# Mutating a nanobody against an mRNA interferase

The target was an mRNA interferase from Microbacteriaceae.

Target sequence: MRRGDVVAVRPDPAEPGEASKTRPCLVVSNDGANEAATTMGRGTITIVPVTTNVANARGEFQVLVSDGEALEAMGLTSTSKVQAEQVRTVSVERLAGIRGAAPGWVMQQVDHALRFHLSL

Starting nanobody, numbered sequentially rather than by an antibody scheme: DVQLVESGGGLVQPGGSLRLSCAASGDPFDVGFNGWYRQAPGKQRELVATIFANGFKYYADSVKGRFTISRDNAKNTVYLQMNSLRPEDTAVYYCNALFRGNPSGGRVYWGQGTLVTVSS

In silico complex, binder last:
Amino acid sequence: MRRGDVVAVRPDPAEPGEASKTRPCLVVSNDGANEAATTMGRGTITIVPVTTNVANARGEFQVLVSDGEALEAMGLTSTSKVQAEQVRTVSVERLAGIRGAAPGWVMQQVDHALRFHLSL
Amino acid sequence: DVQLVESGGGLVQPGGSLRLSCAASGDPFDVGFNGWYRQAPGKQRELVATIFANGFKYYADSVKGRFTISRDNAKNTVYLQMNSLRPEDTAVYYCNALFRGNPSGGRVYWGQGTLVTVSS
């Protein structure tokens, strides 16, 4: 698992059928941290959520992905929004697989959004 | 291009066992097996098991303790050992893999599927 991978993450709270209900998230932690966390089986990684709810705020802390090739590479089926302001850690126990990987230009925009959000 | 071929499906009685194989071939640069999915008639495809490059594994709750995912890197093949099979396990089983093309991001490849029927 690498930085820029789009992973399936089980959401909270859990409902009936929760094992099949996952959300795409973009991995933003570094590769060394990701390897260590998954090797332990109980570690955490840092992600930003991806949503198809694109109906509002376009601020400098979110990245819209509408390019067909980028969506396909990321394992996304429709125009999506990467919510860098919602950066968070998740336990690797909630990971349910890799859906794809973001192109370099998407990751560059996500990097800018994270820096904006965190004042870096 | 990458081609994935599943095999090992068939008809089996409840309580029986099957071993599915997923072999990768073609001209891959960085092919990583992701996991096994299944689709019953009229239902959406669901994740069954995942294997990460470092050997970390995920199982859906419905198969945990009964199914085992494994990988043979020398043969470029992923396996799903299915024990204590139930009629509810009846589905077409698919494997997938992530190819990480530089700089285009990733692409997920799917096999054609292998049918598993569990019936008295």
């Amino acid at each position: 698992m690498r930085r820029g991978d789009v992973v399936a993450v089980r959401p909270d709270p859990a409902e009936p059928g929760e094992a099949s209900k996952t959300r795409p998230c973009l991995v933003v932690s570094n590769d060394g941290a990701n390897e260590a966390a998954t090797t332990m089986g109980r570690g955490t990684i840092t992600i930003v959520p991806v949503t198809t709810n694109v109906a509002n705020a376009r601020g400098e802390f979110q990245v819209l992905v509408s390019d067909g090739e980028a969506l396909e590479a990321m394992g996304l089926t429709s125009t999506s929004k990467v919510q860098a302001e919602q950066v968070r850690t998740v336990s690797v126990e909630r990971l349910a697989g890799i859906r794809g990987a973001a192109p370099g230009w998407v990751m560059q925009q996500v990097d800018h959004a994270l820096r904006f959000h965190l004042s870096l | 291009d990458v081609q994935l071929v599943e095999s090992g499906g068939g008809l089996v009685q409840p309580g029986g066992s099957l071993r599915l194989s997923c072999a990768a071939s073609g001209d891959p640069f960085d092919v990583g097996f992701n996991g096994w999915y299944r689709q019953a008639p009229g239902k959406q495809r669901e994740l069954v098991a995942t294997i990460f490059a470092n050997g970390f594994k995920y199982y859906a709750d419905s198969v945990k303790g009964r199914f085992t995912i494994s990988r043979d890197n020398a043969k470029n093949t992923v396996y799903l050992q299915m024990n204590s099979l139930r009629p509810e396990d009846t589905a077409v089983y698919y494997c997938n893999a992530l190819f990480r093309g530089n700089p285009s991001g990733g692409r997920v490849y799917w096999g054609q599927g292998t049918l598993v029927t569990v019936s008295s």

All structures and binding effects described here were computed, not observed experimentally.

## Round 1: p.Leu98Asp

Binder Leu98, in CDR3, packed against target Gly100. When binding was modelled for the variant, the result was a large loss relative to the baseline, the starting design. No reliable pose emerged, probably because a carboxylate was costly to bury where a nonpolar side chain had sat.

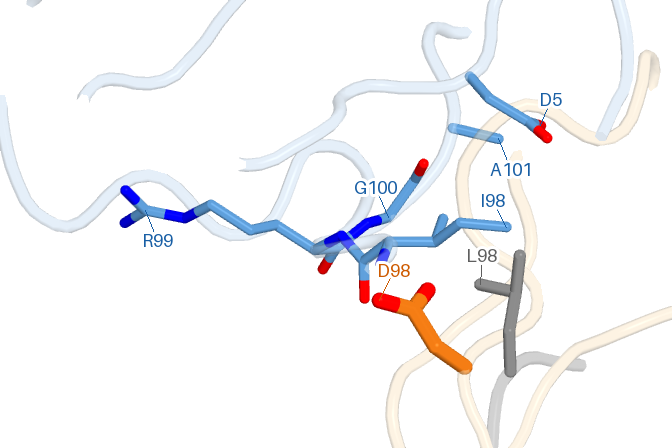
p.Leu98Asp overlaid on the baseline pose near target Asp5 and Gly100, with the old side chain gray, the new one orange and target residues blue. The close-ups each come from a single predicted structure, whose polar contacts are dashed; the description keeps to bonds found in a majority of the models.

## Round 2: p.Tyr58Gly

Binder Tyr58, in CDR2, rested on target Ala96. The variant seemed, by prediction, to bind about as strongly as the baseline, which was kept. Gly58 made no stable contact, and binder Asn34 replaced Thr50 against target Gly97. The ring apparently contributed little.

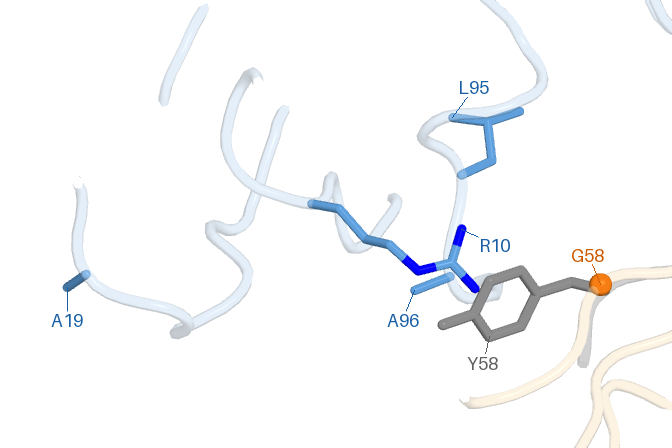
p.Tyr58Gly beside target Leu95 and Ala96.

## Round 3: p.Phe56Tyr/p.Gly105Ile/p.Gly106Leu

In CDR2, binder Phe56 packed against target Gly41 and Val92. In CDR3, Gly105 grazed target Ala101 to Pro103, and Gly106 hydrogen-bonded with target Ala101, backbone to backbone. With all three mutations, modelled binding dropped sharply, leaving no dependable pose. Replacing two flexible glycines may have strained the loop, though no mutation was tested alone.

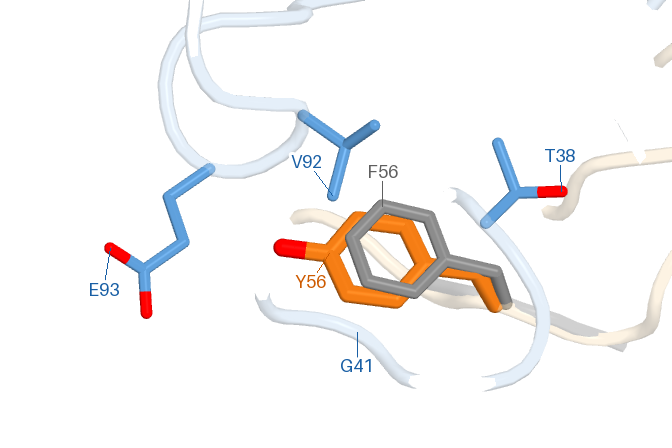
p.Phe56Tyr overlaid on the baseline pose near target Gly41 and Val92.

## Round 4: p.Arg107Asn

Binder Arg107, in CDR3, formed a salt bridge with target Glu72. The prediction flagged a possible large affinity loss. The variant could not be placed with confidence, perhaps because short, neutral asparagine could not replace that charge pair.

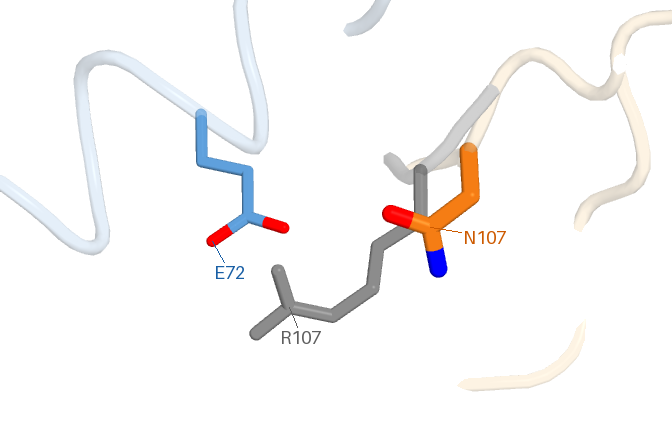
p.Arg107Asn with target Glu72.

## Round 5: p.Phe56Ile/p.Leu98Lys/p.Pro103Ile

Binder Phe56 lay against target Gly41 and Val92, Leu98 against target Gly100, and CDR3's Pro103 brushed target Pro103 and Gly104. Computed binding showed a large loss relative to the baseline, with no credible pose. A charge at binder position 98 was again a suspect, but the other mutations could have contributed.

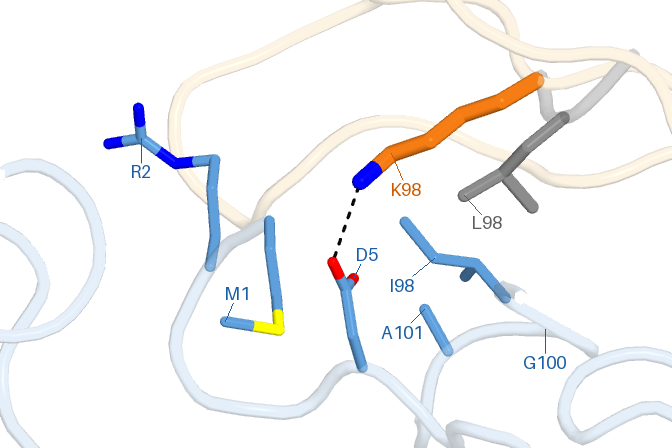
p.Leu98Lys near target Arg2, Asp5 and Gly100.

## Round 6: p.Arg107Tyr

This mutation replaced the binder arginine that paired with target Glu72. The variant appeared in the model to bind less strongly than the baseline. Tyr107 found no lasting partner, and binder Gly106 lost its bond to target Ala101. Both neutral replacements thus suggested that the charge helped hold this arrangement of CDR3.

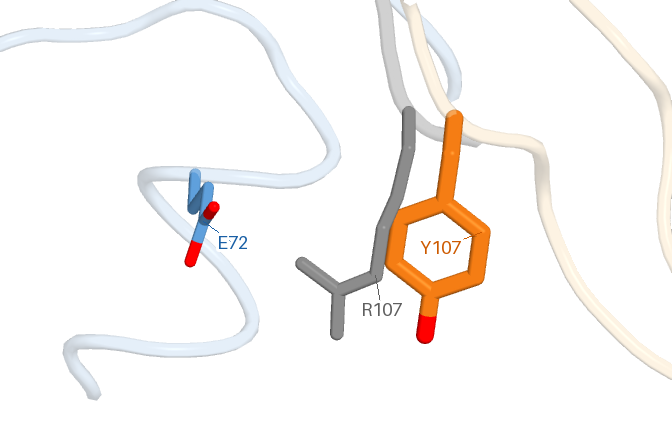
p.Arg107Tyr with target Glu72.

## Round 7: p.Ser104Tyr

Binder Ser104, in CDR3, only skimmed target Ala73 and Pro103. With tyrosine there, predicted binding rose, and the variant became the baseline.

Tyr104 hydrogen-bonded to target Arg3 and packed against target Arg3, Gly4, Gly104 and Met107. The backbones of binder Gly101 and Pro103 gained hydrogen bonds to target Arg2, and binder Gly105 paired with the backbone of target Ala102. Binder Gly106 lost its bond and Arg107 its salt bridge. A large ring with a polar tip apparently gave the loop a new anchor that outweighed those losses.

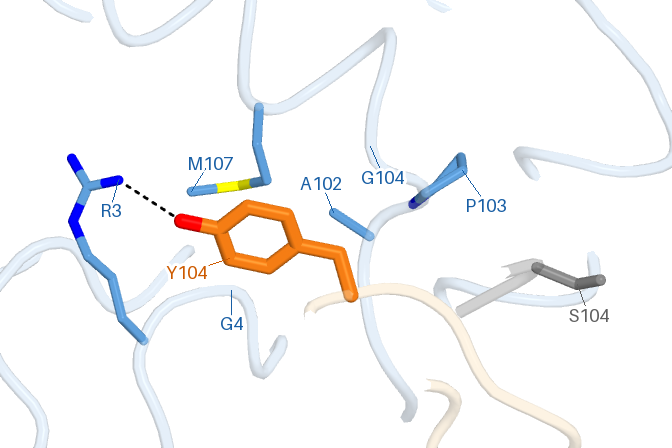
p.Ser104Tyr near target Arg3, Gly104 and Met107, with the old binder overlaid on the new pose.

## Round 8: p.Tyr58Gln/p.Arg100Gln/p.Gly101Glu

Binder Tyr58 touched target Ala96. In CDR3, Arg100 formed a salt bridge with target Asp5 and packed against target Arg2 despite their like charges, while Gly101's backbone bonded to that same arginine. The model flagged a possible steep affinity loss and gave no trustworthy pose. Removing the salt bridge was one plausible cause among the combined changes.

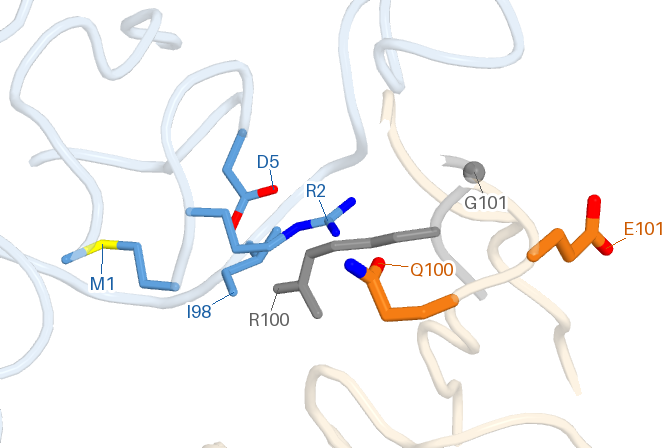
p.Arg100Gln/p.Gly101Glu overlaid on the baseline pose near target Arg2 and Asp5.

## Round 9: p.Phe52Leu/p.Tyr58Leu/p.Pro103Gly

In CDR2, binder Phe52 packed against target Ile98 and Tyr58 against target Ala96, while binder Pro103's backbone bonded to target Arg2. Modelled binding showed a gain over the baseline, and all three mutations were carried forward.

Leu52 met target Met1 and Thr38, Leu58 met target Leu95, and Gly103 only brushed target Arg2. Binder Asn54 gained a hydrogen bond to target Glu35, Phe56 reached target Thr38, and framework Leu47 reached target Gly97, although binder Leu98 left target Gly100. Smaller side chains may have let CDR2 settle more snugly, but no single mutation could be credited.

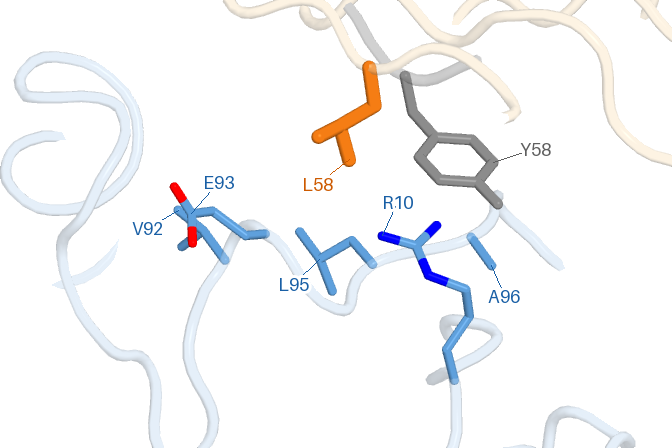
p.Tyr58Leu beside target Leu95 and Ala96.

## Round 10: p.Phe56Met

Binder Phe56 now covered target Thr38, Gly41 and Val92. The variant's predicted binding seemed about as strong as that of the baseline, which stayed. Met56 kept the Thr38 and Val92 contacts, suggesting that a flexible nonpolar chain could stand in for the ring.

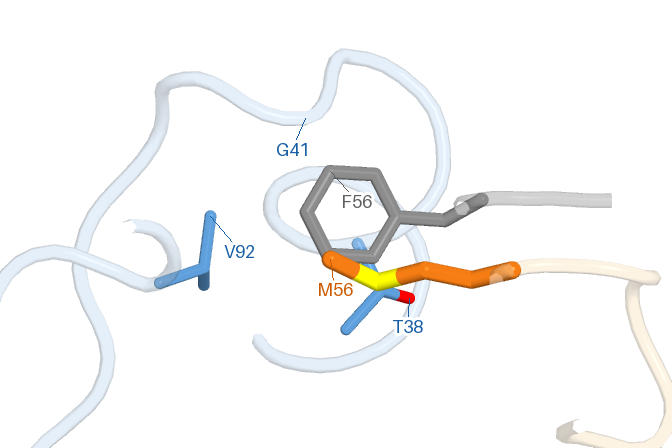
p.Phe56Met with target Thr38, Gly41 and Val92.

## Round 11: p.Val108Leu

Binder Val108, in CDR3, had no consistent target contact. With leucine, binding rose according to the model, and this variant became the baseline. The longer side chain just reached target Glu72, Ala73 and Arg99, contacts too light to explain the gain fully.

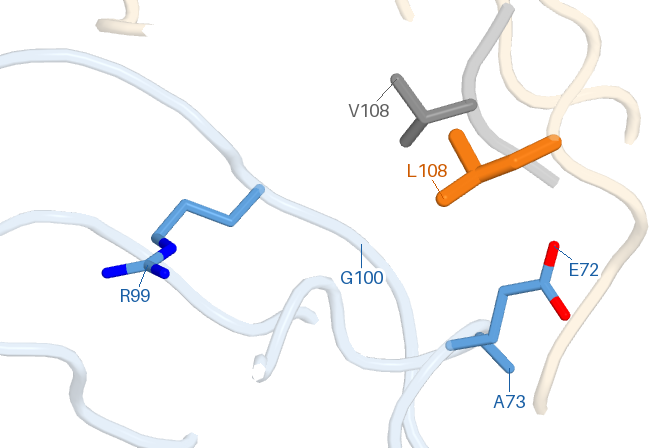
p.Val108Leu near target Glu72, Ala73 and Arg99.

## Round 12: p.Arg100Lys

Binder Arg100 still paired with target Asp5 and lay against target Arg2. The calculation flagged a possible affinity loss. Lys100 kept both interactions, so the contacts did not explain the result. Arginine's flat guanidinium group may stack and hydrogen-bond better here than lysine's amine.

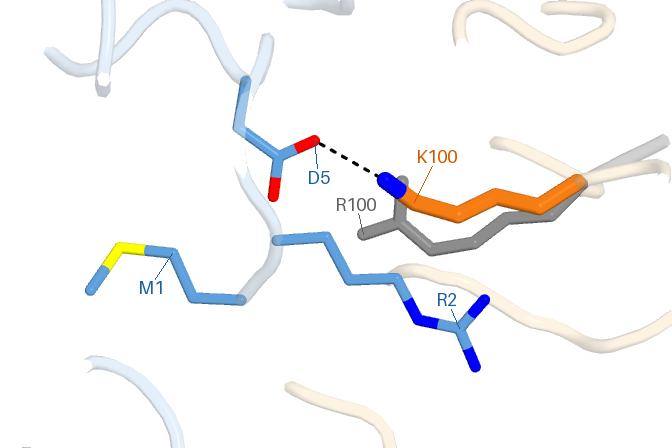
p.Arg100Lys with target Arg2 and Asp5.

## Round 13: p.Leu58Phe/p.Arg100Tyr/p.Gly105Ser

Binder Leu58 packed against target Leu95 and Gly97, Arg100 engaged target Arg2 and Asp5, and Gly105 bonded to the backbone of target Ala102. The computed result for binding was a large loss relative to the baseline.

Phe58 added target Ala96, but Tyr100 offered target Asp5 only a hydrogen bond, and Ser105 lost the backbone pairing. Binder Thr50, Phe56 and Tyr104 also shed some packing. Weakened CDR3 anchoring was a likely, though unisolated, cause.

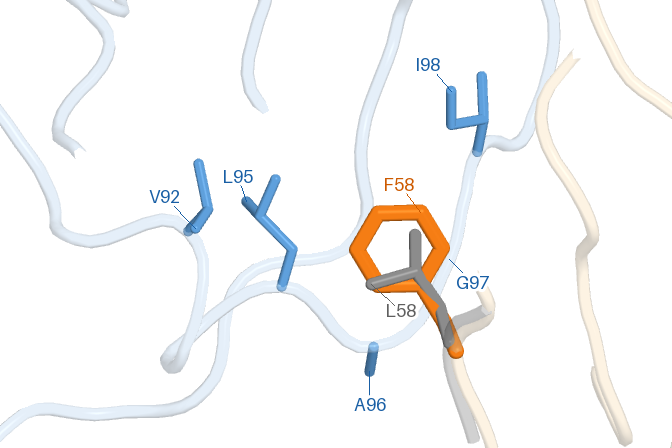
p.Leu58Phe beside target Leu95, Ala96 and Gly97.

## Round 14: p.Thr50Ser/p.Asn54Arg/p.Ser104Trp (Tyr104 to Trp)

In CDR2, binder Thr50 packed against target Gly97 and Ile98 and bonded to the latter's backbone, while Asn54 hydrogen-bonded to target Glu35 and Thr38. Binder Tyr104 held target Arg3, Gly104 and Met107. The variant appeared, computationally, to bind far less strongly than the baseline.

Ser50 kept the hydrogen bond but not the Ile98 packing, and Arg54 traded its hydrogen bonds for a salt bridge with target Glu35. Trp104 retained only target Gly104, and binder Gly105 lost its backbone bond. The new charge pair apparently could not offset these losses.

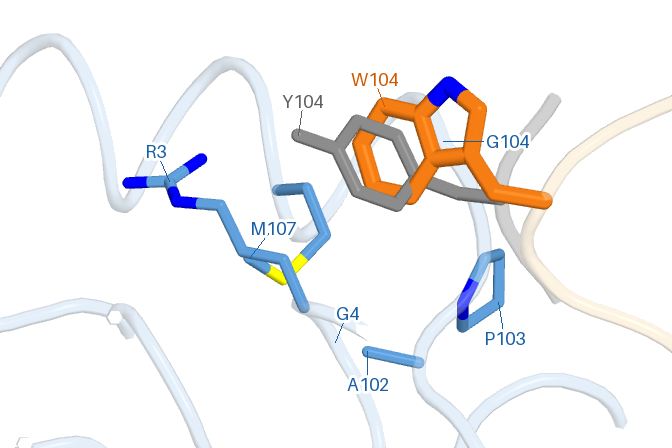
p.Tyr104Trp near target Arg3, Gly104 and Met107.

## Round 15: p.Tyr104Leu

Binder Tyr104 hydrogen-bonded to target Arg3 and packed against it, along with target Gly104 and Met107. With leucine instead, modelled binding dropped. Leu104 merely grazed target Gly104, and binder Gly105 again lost its bond to target Ala102. Nonpolar character alone seemed insufficient without tyrosine's shape and reach.

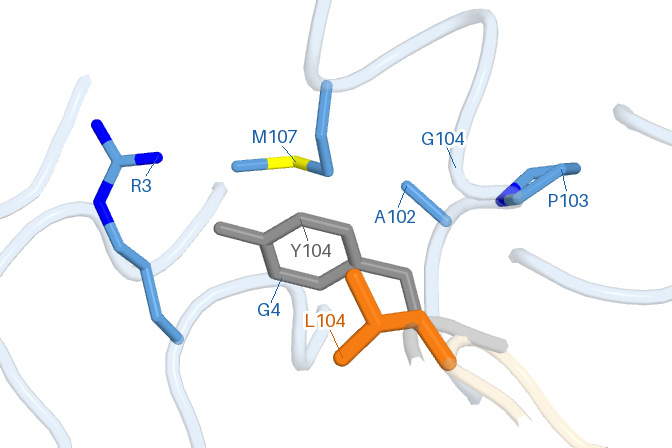
p.Tyr104Leu near target Arg3, Gly104 and Met107.

## Round 16: p.Leu58Phe/p.Tyr59Gly/p.Tyr104Phe

Binder Leu58 touched target Leu95 and Gly97, the backbone of CDR2's Tyr59 bonded to target Arg10, and Tyr104 engaged target Arg3, Gly104 and Met107. The prediction flagged a possible affinity loss.

Phe58 added target Ala96 and Ile98, and Gly59 kept the backbone bond, but binder Asn54 and Phe56 lost some packing. Phe104 preserved the ring's contacts without the hydrogen bond to target Arg3. The missing hydroxyl may have mattered, although the accompanying mutations left this uncertain.

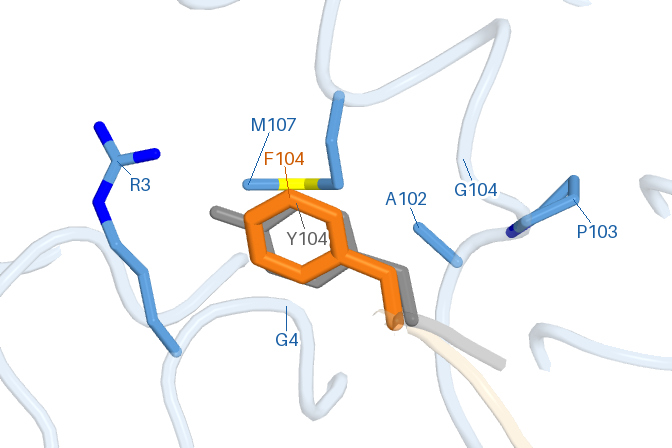
p.Tyr104Phe near target Arg3, Gly104 and Met107.

## The resulting design

The best design came from round 11 and carried p.Phe52Leu/p.Tyr58Leu/p.Pro103Gly/p.Ser104Tyr/p.Val108Leu. It was predicted to bind far better than the start, with a confidently modelled interface.

Final sequence: DVQLVESGGGLVQPGGSLRLSCAASGDPFDVGFNGWYRQAPGKQRELVATILANGFKLYADSVKGRFTISRDNAKNTVYLQMNSLRPEDTAVYYCNALFRGNGYGGRLYWGQGTLVTVSS

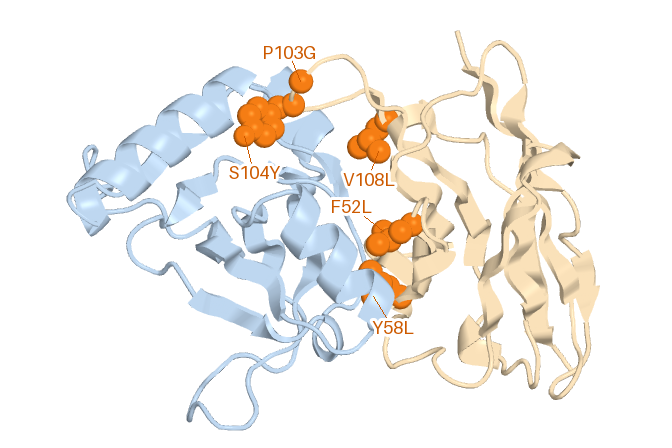
The whole final complex, with the target pale blue, the binder pale orange and side chains that differ from the start as orange spheres.

## What the predictions favored

In CDR3, the predictions favored tyrosine at binder position 104, against target Arg3 and Met107, and arginine at 100, paired with target Asp5. Binder Gly105 supplied a backbone bond to target Ala102, and leucine suited positions 98 and 108.

In CDR2, the favored design set nonpolar side chains at binder positions 52, 56 and 58 against target Met1, Thr38, Val92 and Leu95, with phenylalanine or methionine serving at 56. Binder Thr50 and Asn54 added hydrogen bonds to target Ile98, Glu35 and Thr38.

The predictions argued against a charge at binder position 98 and against replacing Arg100 or Tyr104. Losing the CDR3 glycines at 105 and 106 was also suspect, though tested only in combinations. Removing binder Arg107 was costly while it paired with target Glu72, but that pairing proved dispensable once Tyr104 was in place.